Side-chain swaps in a minibinder against Immunity protein 30 domain-containing protein

Target, Immunity protein 30 domain-containing protein: MLTKDDMLVALHDAITEDQEFELADEIVDAMEASPQPFDLVAPILELIANHPEVDFGSPGELVHFVEKFYHQGYEDLLLESVLKSPTVHNIWMLHRCYNDNDPNLVRQIQTLVGELKKDKTLDSQVRSMIEDLTW

Starting minibinder: NSSPNEKRLIIKKLSEEEYEKLLEIFGGEEKEIDGLKVVLQEDKNVYLLKVYPIGDEEDEEKVFEKAEKVVEKVKEAIENGKLVEN

Folding the sequences together gives this model.
Amino acid sequence: MLTKDDMLVALHDAITEDQEFELADEIVDAMEASPQPFDLVAPILELIANHPEVDFGSPGELVHFVEKFYHQGYEDLLLESVLKSPTVHNIWMLHRCYNDNDPNLVRQIQTLVGELKKDKTLDSQVRSMIEDLTW
Amino acid sequence: NSSPNEKRLIIKKLSEEEYEKLLEIFGGEEKEIDGLKVVLQEDKNVYLLKVYPIGDEEDEEKVFEKAEKVVEKVKEAIENGKLVEN
Repeated sequence: MLTKDDMLVALHDAITEDQEFELADEIVDAMEASPQPFDLVAPILELIANHPEVDFGSPGELVHFVEKFYHQGYEDLLLESVLKSPTVHNIWMLHRCYNDNDPNLVRQIQTLVGELKKDKTLDSQVRSMIEDLTW
Repeated sequence: NSSPNEKRLIIKKLSEEEYEKLLEIFGGEEKEIDGLKVVLQEDKNVYLLKVYPIGDEEDEEKVFEKAEKVVEKVKEAIENGKLVEN
């Protein structure tokens, strides 16, 4: 059985030199079989936010994993991750949550997006994506 | 009753100046305002204000409206240099 730390190392090692993400099925299975799989959500969101140039997929294994915890705390962690380090990928993840149309979550997302639009230091690709999507 | 893992009602980004003012006004990183817990957090030069429920008995829409009013009180406290309690 892999420890939490072993799984997190494997996730980082799955980033290729080509800026793609290649995760072995055995690691995905270990993550899902972890005693407390929710504890992996925040580190995964951090990995995604810290590697804006990496193609994690559409949606990919990491997004599928964390989205299992929707309405169980994932969305709160995602909002925080986007506020701290907005990337094209985590904006796209946020928009997936927006499309579920939960009224209180939609209000929080719209507020956050409004704050990002006003941030003059926002990465141009992130700004373009925010402006191209409907919120 | 002060767990940051509870359902979060509001998260907002603060300027460094706003964060430092609120630390002084709150006398710490947490304050109960109108039955809600307001938490200040700094992480890698990002400054956050978070609002959490303390009780569970109000319906979702009412508690969110209450949280918005608490945020307005916090904004006024920044301008006034002190928190006005009712």

All structures and binding outcomes described here were computed, and none was measured.

Round 1. The starting design was the first template, the running best against which each swap was compared. In strand 1, p.Lys13Tyr replaced a lysine that grazed target Leu83 and Asp119. Predicted binding was much weaker. Tyr13 could not be placed reliably against the target, perhaps because a rigid ring suited this site less than a flexible, charged chain.

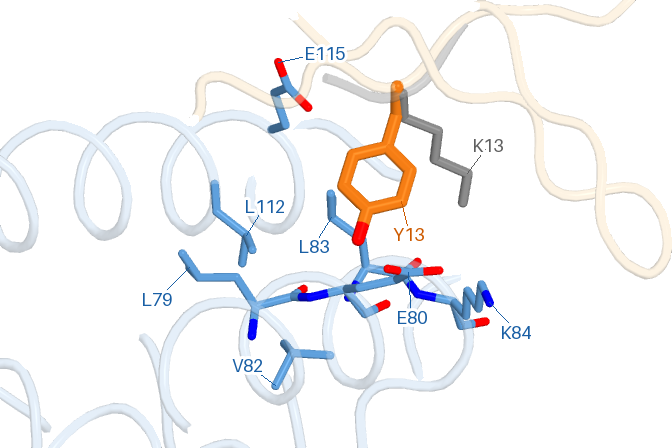
Binder swap p.Lys13Tyr overlaid on the template's pose near target Leu83 and Glu115, with the old side chain gray, the new one orange and target residues blue. Each close-up shows one of several predicted models, with close polar atoms joined by dashes; the text follows the consensus of the predictions, so the two can differ.

Round 2. The neighbouring swap, p.Lys12Ile, altered a strand 1 lysine that formed a salt bridge with target Glu115. Predicted binding was essentially unchanged, and the template stayed. Ile12 only brushed target Leu83 and Thr111, suggesting that the bridge had contributed little.

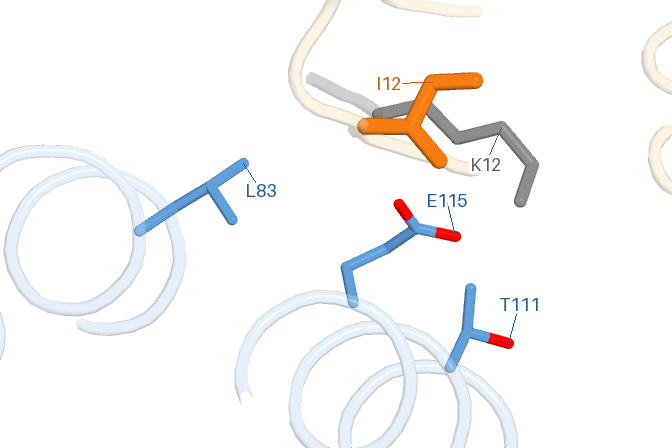
Binder swap p.Lys12Ile with target Leu83, Thr111 and Glu115.

Round 3. Also in strand 1, p.Leu9Thr replaced a leucine in marginal contact with target Gln108. The modelled interaction was about as strong as before, and the swap was not kept. Thr9 was similarly peripheral, while binder Leu48 gained packing against target Leu83 and Lys84. A large hydrophobic group appeared unnecessary at position 9.

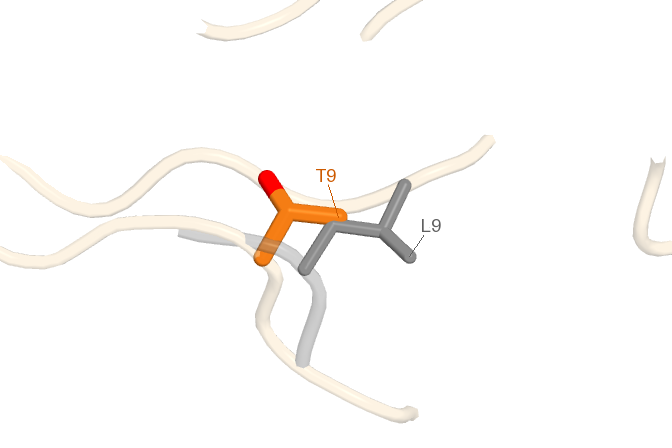
Binder swap p.Leu9Thr, with no target residue near enough to be drawn.

Round 4. The loop swap p.Lys44Leu acted on a lysine paired with target Glu46. It was predicted to impair binding. No dependable pose emerged. Leucine could not form the salt bridge, and its nonpolar side chain may have been poorly suited to a loop facing a carboxylate.

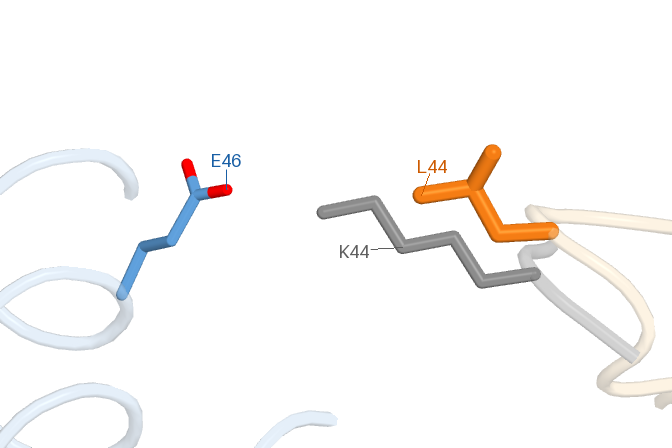
Binder swap p.Lys44Leu with target Glu46.

Round 5. In strand 4, p.Lys50Glu reversed the charge of a lysine that bridged to target Glu80. The modelled interaction got weaker, and the binder's placement became uncertain. Exchanging an attraction for repulsion between carboxylates was the likely cause.

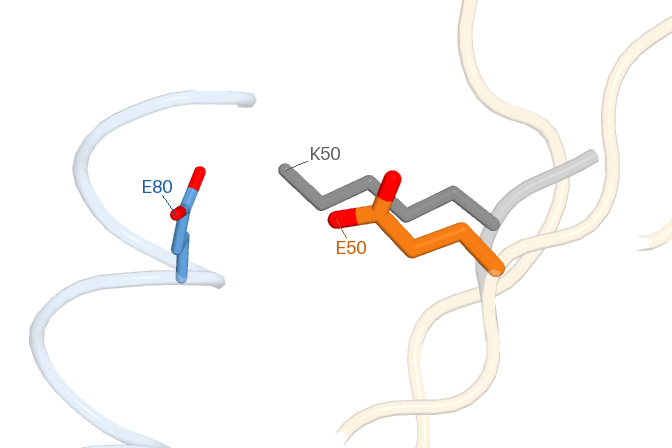
Binder swap p.Lys50Glu with target Glu80.

Round 6. With p.Leu9Asn, the strand 1 leucine that skimmed target Gln108 was changed again. This variant was predicted to bind worse, and its pose was unresolved. Since threonine had been tolerated, lost bulk seemed an insufficient explanation. Asparagine favors β-strands less than leucine or threonine and may have unsettled the backbone.

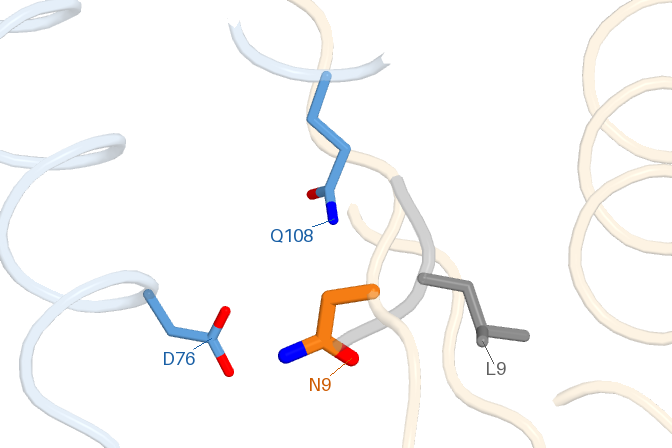
Binder swap p.Leu9Asn overlaid on the template's pose, with target Asp76 and Gln108.

Round 7. The loop swap p.Arg8Gln replaced an arginine that lay against target Asp76, hydrogen-bonded to its backbone and formed a salt bridge with target Glu80. Predicted binding was improved, and the variant became the template. Gln8 still rested on Asp76 and made a backbone hydrogen bond to target Gln108. Binder Gln41 gained a hydrogen bond to Glu80, while binder Glu60 lost one to target Asn104. The shorter, neutral side chain may have let the loop settle nearer Gln108.

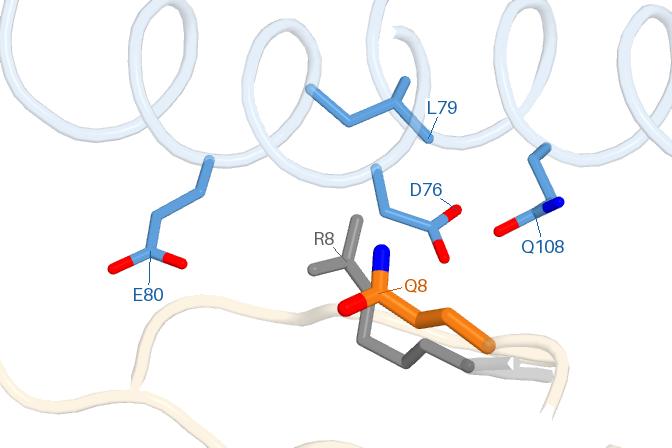
Binder swap p.Arg8Gln with target Asp76, Leu79, Glu80 and Gln108.

Round 8. In strand 4, p.Leu48Met changed a leucine resting against target Glu80. The modelled interaction got stronger, so Met48 joined Gln8 in the template. The methionine reached across target Glu80, Leu83 and Lys84, and binder Lys13 now packed against Leu83, although binder Gln41 lost its bond to Glu80. A flexible, unbranched chain probably followed this helical surface more closely, covering both the leucine and the aliphatic parts of its charged neighbours.

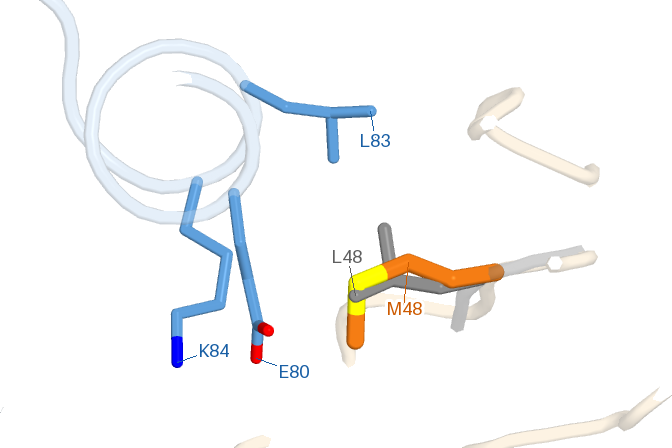
Binder swap p.Leu48Met with target Glu80, Leu83 and Lys84.

Round 9. Along the same strand, p.Val46Ala shortened a valine lying against target Lys84. Predicted binding was reduced. Ala46 still touched Lys84 and binder Gln8 gained a hydrogen bond to target Gln108, but binder Lys7 lost the salt bridges it made in this template with target Glu75 and Asp76. Alanine presumably covered less of the lysine's hydrocarbon chain and supported the strand less well.

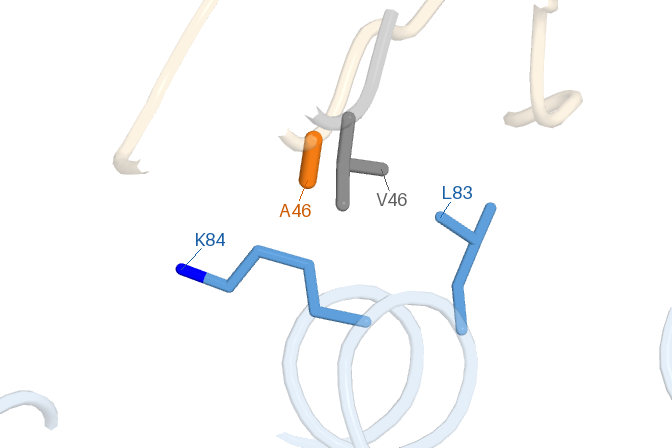
Binder swap p.Val46Ala with target Leu83 and Lys84.

Round 10. In strand 1, p.Ile11Val trimmed an isoleucine seated on target Glu80 and Leu83. The swap was predicted to impair binding severely. Val11 retained only the Leu83 contact. Binder Lys7 again lost its salt bridges, and binder Glu68 parted from target Arg107. Isoleucine's extra carbon appeared necessary for a close fit against the helix.

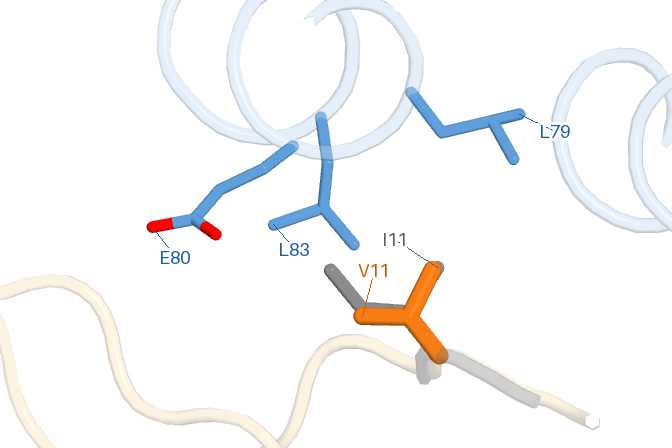
Binder swap p.Ile11Val with target Leu79, Glu80 and Leu83.

Round 11. The swap p.Met48Ser replaced the strand 4 methionine spanning target Glu80, Leu83 and Lys84. The modelled interaction got far weaker. Ser48 reached only Leu83, and binder Lys7 lost its salt bridges. Binder Gln8, Ile11 and Gln41 gained contacts with target Gln108, Leu79 and Glu80, respectively, which apparently could not offset the missing nonpolar bulk.

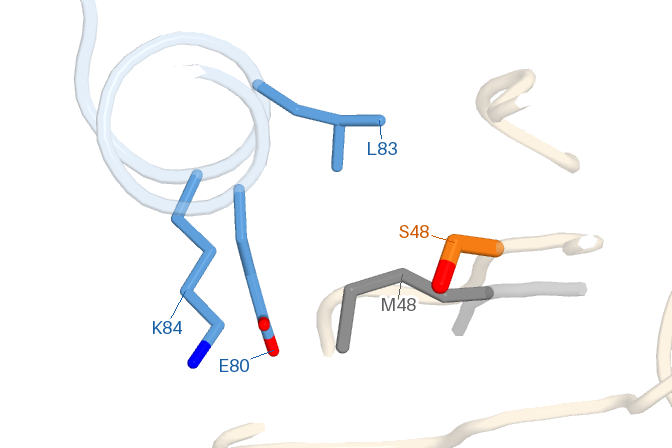
Binder swap p.Met48Ser with target Glu80, Leu83 and Lys84.

Round 12. Next, p.Val46Glu put an acid in place of the strand 4 valine that contacted target Lys84. The variant was predicted to bind much worse, and no settled arrangement was found. Although glutamate could in principle pair with Lys84, this result and the alanine one suggested that the site called for valine-like hydrophobic packing.

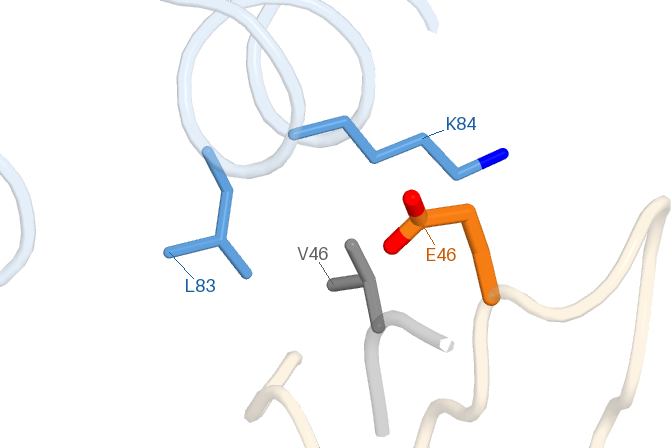
Binder swap p.Val46Glu with target Leu83 and Lys84.

Round 13. In strand 3, p.Asp43Pro replaced an aspartate that bridged to target Lys84 while lying near the like charge of target Glu80. Predicted binding was greatly reduced, with no trustworthy pose. Proline lacks both the charge and a backbone amide hydrogen, so the lost bridge, a distorted strand or both could have been responsible.

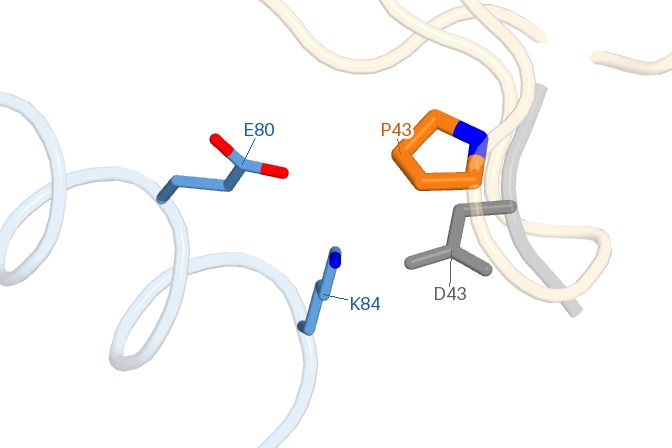
Binder swap p.Asp43Pro with target Glu80 and Lys84.

Round 14. In helix 2, p.Phe64Ala removed an aromatic ring that, in this template, lay against target Asn104 and Gln108. Predicted binding was much stronger, and Ala64 was carried forward with Gln8 and Met48. The alanine packed against target Arg107. Binder Lys7 now rested on Asn104, and binder Gln8 gained a backbone hydrogen bond to Asn104 and a further hydrogen bond to Gln108. The ring had probably kept this loop from the polar target helix. Binder Met48 lost contact with target Lys84, and Lys7 gave up its salt bridges, which therefore seemed dispensable.

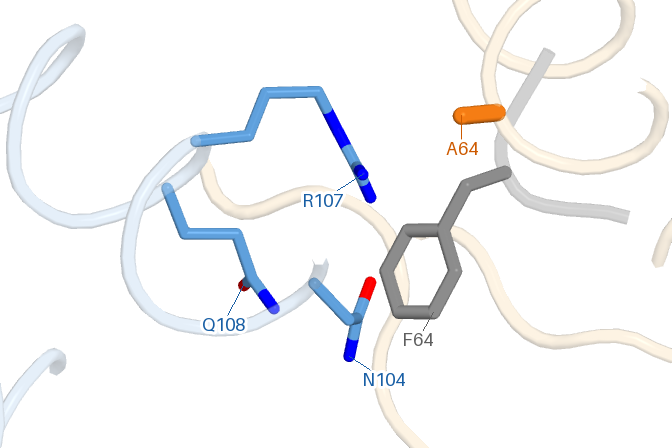
Binder swap p.Phe64Ala with target Asn104, Arg107 and Gln108.

Round 15. In strand 1, p.Ile10Gln changed an isoleucine that made only glancing contact with target Gln108. The modelled interaction got weaker. Gln10 was just as marginal, and binder Glu68 regained its bridge to target Arg107. However, binder Leu9 lost a backbone hydrogen bond to Arg107, and binder Gln41 lost the bond it had re-formed with target Glu80. The β-branched isoleucine may have helped hold the strand in position.

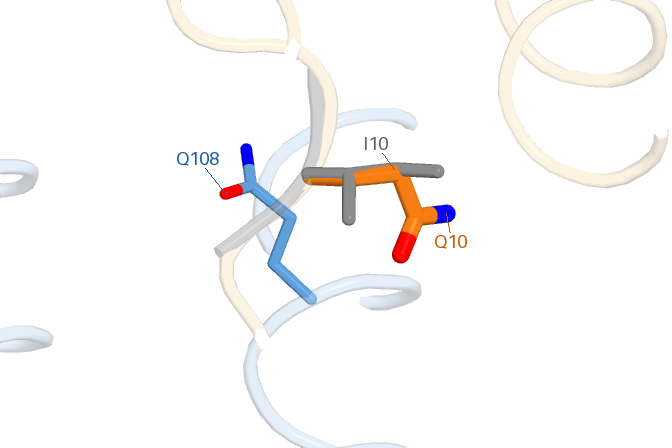
Binder swap p.Ile10Gln with target Gln108.

Round 16. The swap p.Asp56Glu lengthened a loop aspartate that had no persistent contact with the target. It was predicted to leave binding about the same, and the template was retained. Glu56 also stayed clear of the target, as might be expected of a conservative change outside the interface.

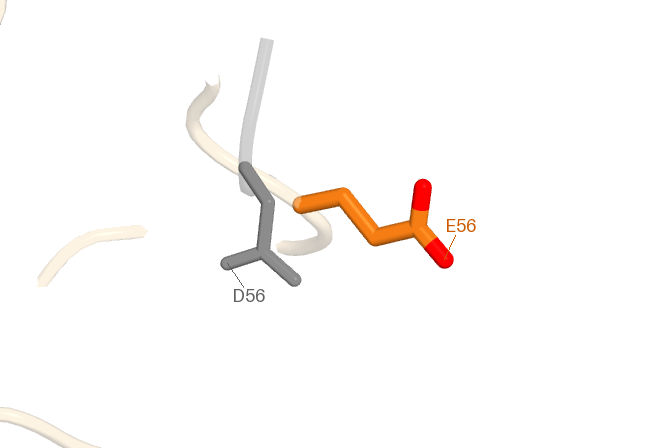
Binder swap p.Asp56Glu, with no target residue within drawing range.

Round 17. With p.Lys44Asn, the loop lysine bridging to target Glu46 was exchanged for a neutral amide. Predicted binding was effectively unchanged, and the swap was not adopted. Asn44 made no lasting target contact, so the bridge appeared optional. Leucine's earlier effect may thus have reflected its hydrophobicity or loop preferences, although the templates differed.

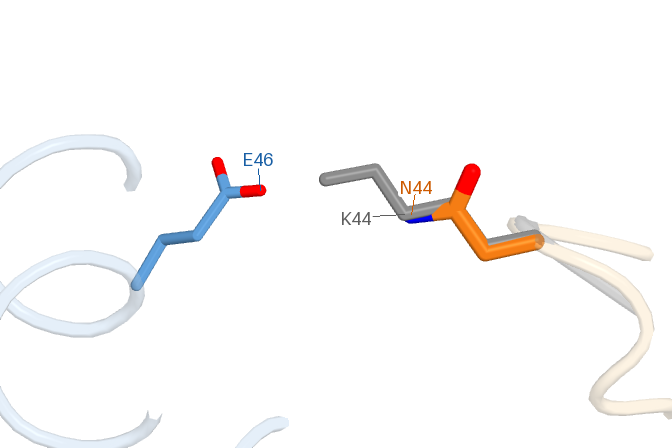
Binder swap p.Lys44Asn with target Glu46.

Round 18. In strand 1, p.Lys13Leu replaced the lysine that now lay against target Leu83. The variant was predicted to bind far worse and could not be positioned with confidence. The contacts did not explain this, since leucine would ordinarily suit a nonpolar partner. As with tyrosine, the loss of lysine's flexibility or charge may have mattered.

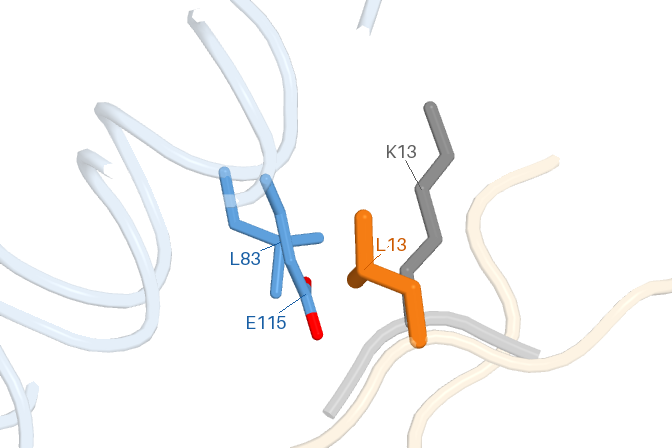
Binder swap p.Lys13Leu overlaid on the template's pose, with target Leu83 and Glu115.

The best design was that of round 14, p.Arg8Gln/p.Leu48Met/p.Phe64Ala. It was predicted to bind far better than the starting design, and its interface was modelled with confidence.

Final minibinder: NSSPNEKQLIIKKLSEEEYEKLLEIFGGEEKEIDGLKVVLQEDKNVYMLKVYPIGDEEDEEKVAEKAEKVVEKVKEAIENGKLVEN

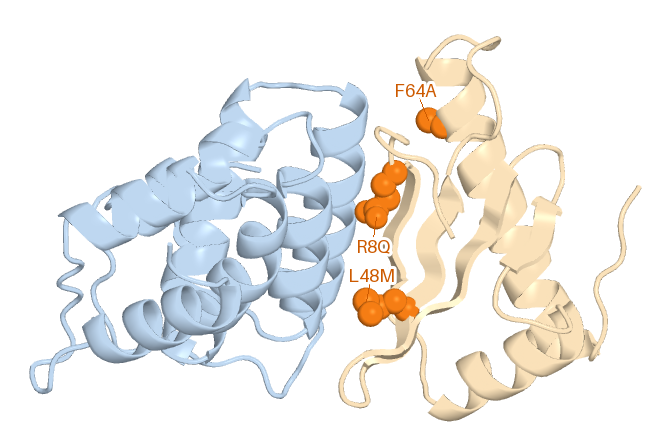
The final complex, with the target pale blue, the binder pale orange and the side chains that differ from the start as orange spheres.

Against target Glu80, Leu83 and Lys84, the predictions favored well-fitted nonpolar side chains on the binder's strands: Ile11, Val46 and Met48. Shortening any of them, or making position 46 acidic, weakened predicted binding. Around this patch, they favored binder Lys50 opposite target Glu80, Asp43 opposite target Lys84 and Lys13 against target Leu83. An acid at 50, proline at 43 and tyrosine or leucine at 13 were disfavored.

At target Asn104, Arg107 and Gln108, the predictions favored close approach and hydrogen bonding, with a neutral glutamine at binder position 8 and a small alanine in place of the aromatic ring at 64. They also favored strand-compatible residues nearby, namely leucine or threonine over asparagine at 9 and isoleucine over glutamine at 10. The salt bridges from binder positions 12 and 44 appeared expendable, although position 44 was better kept polar.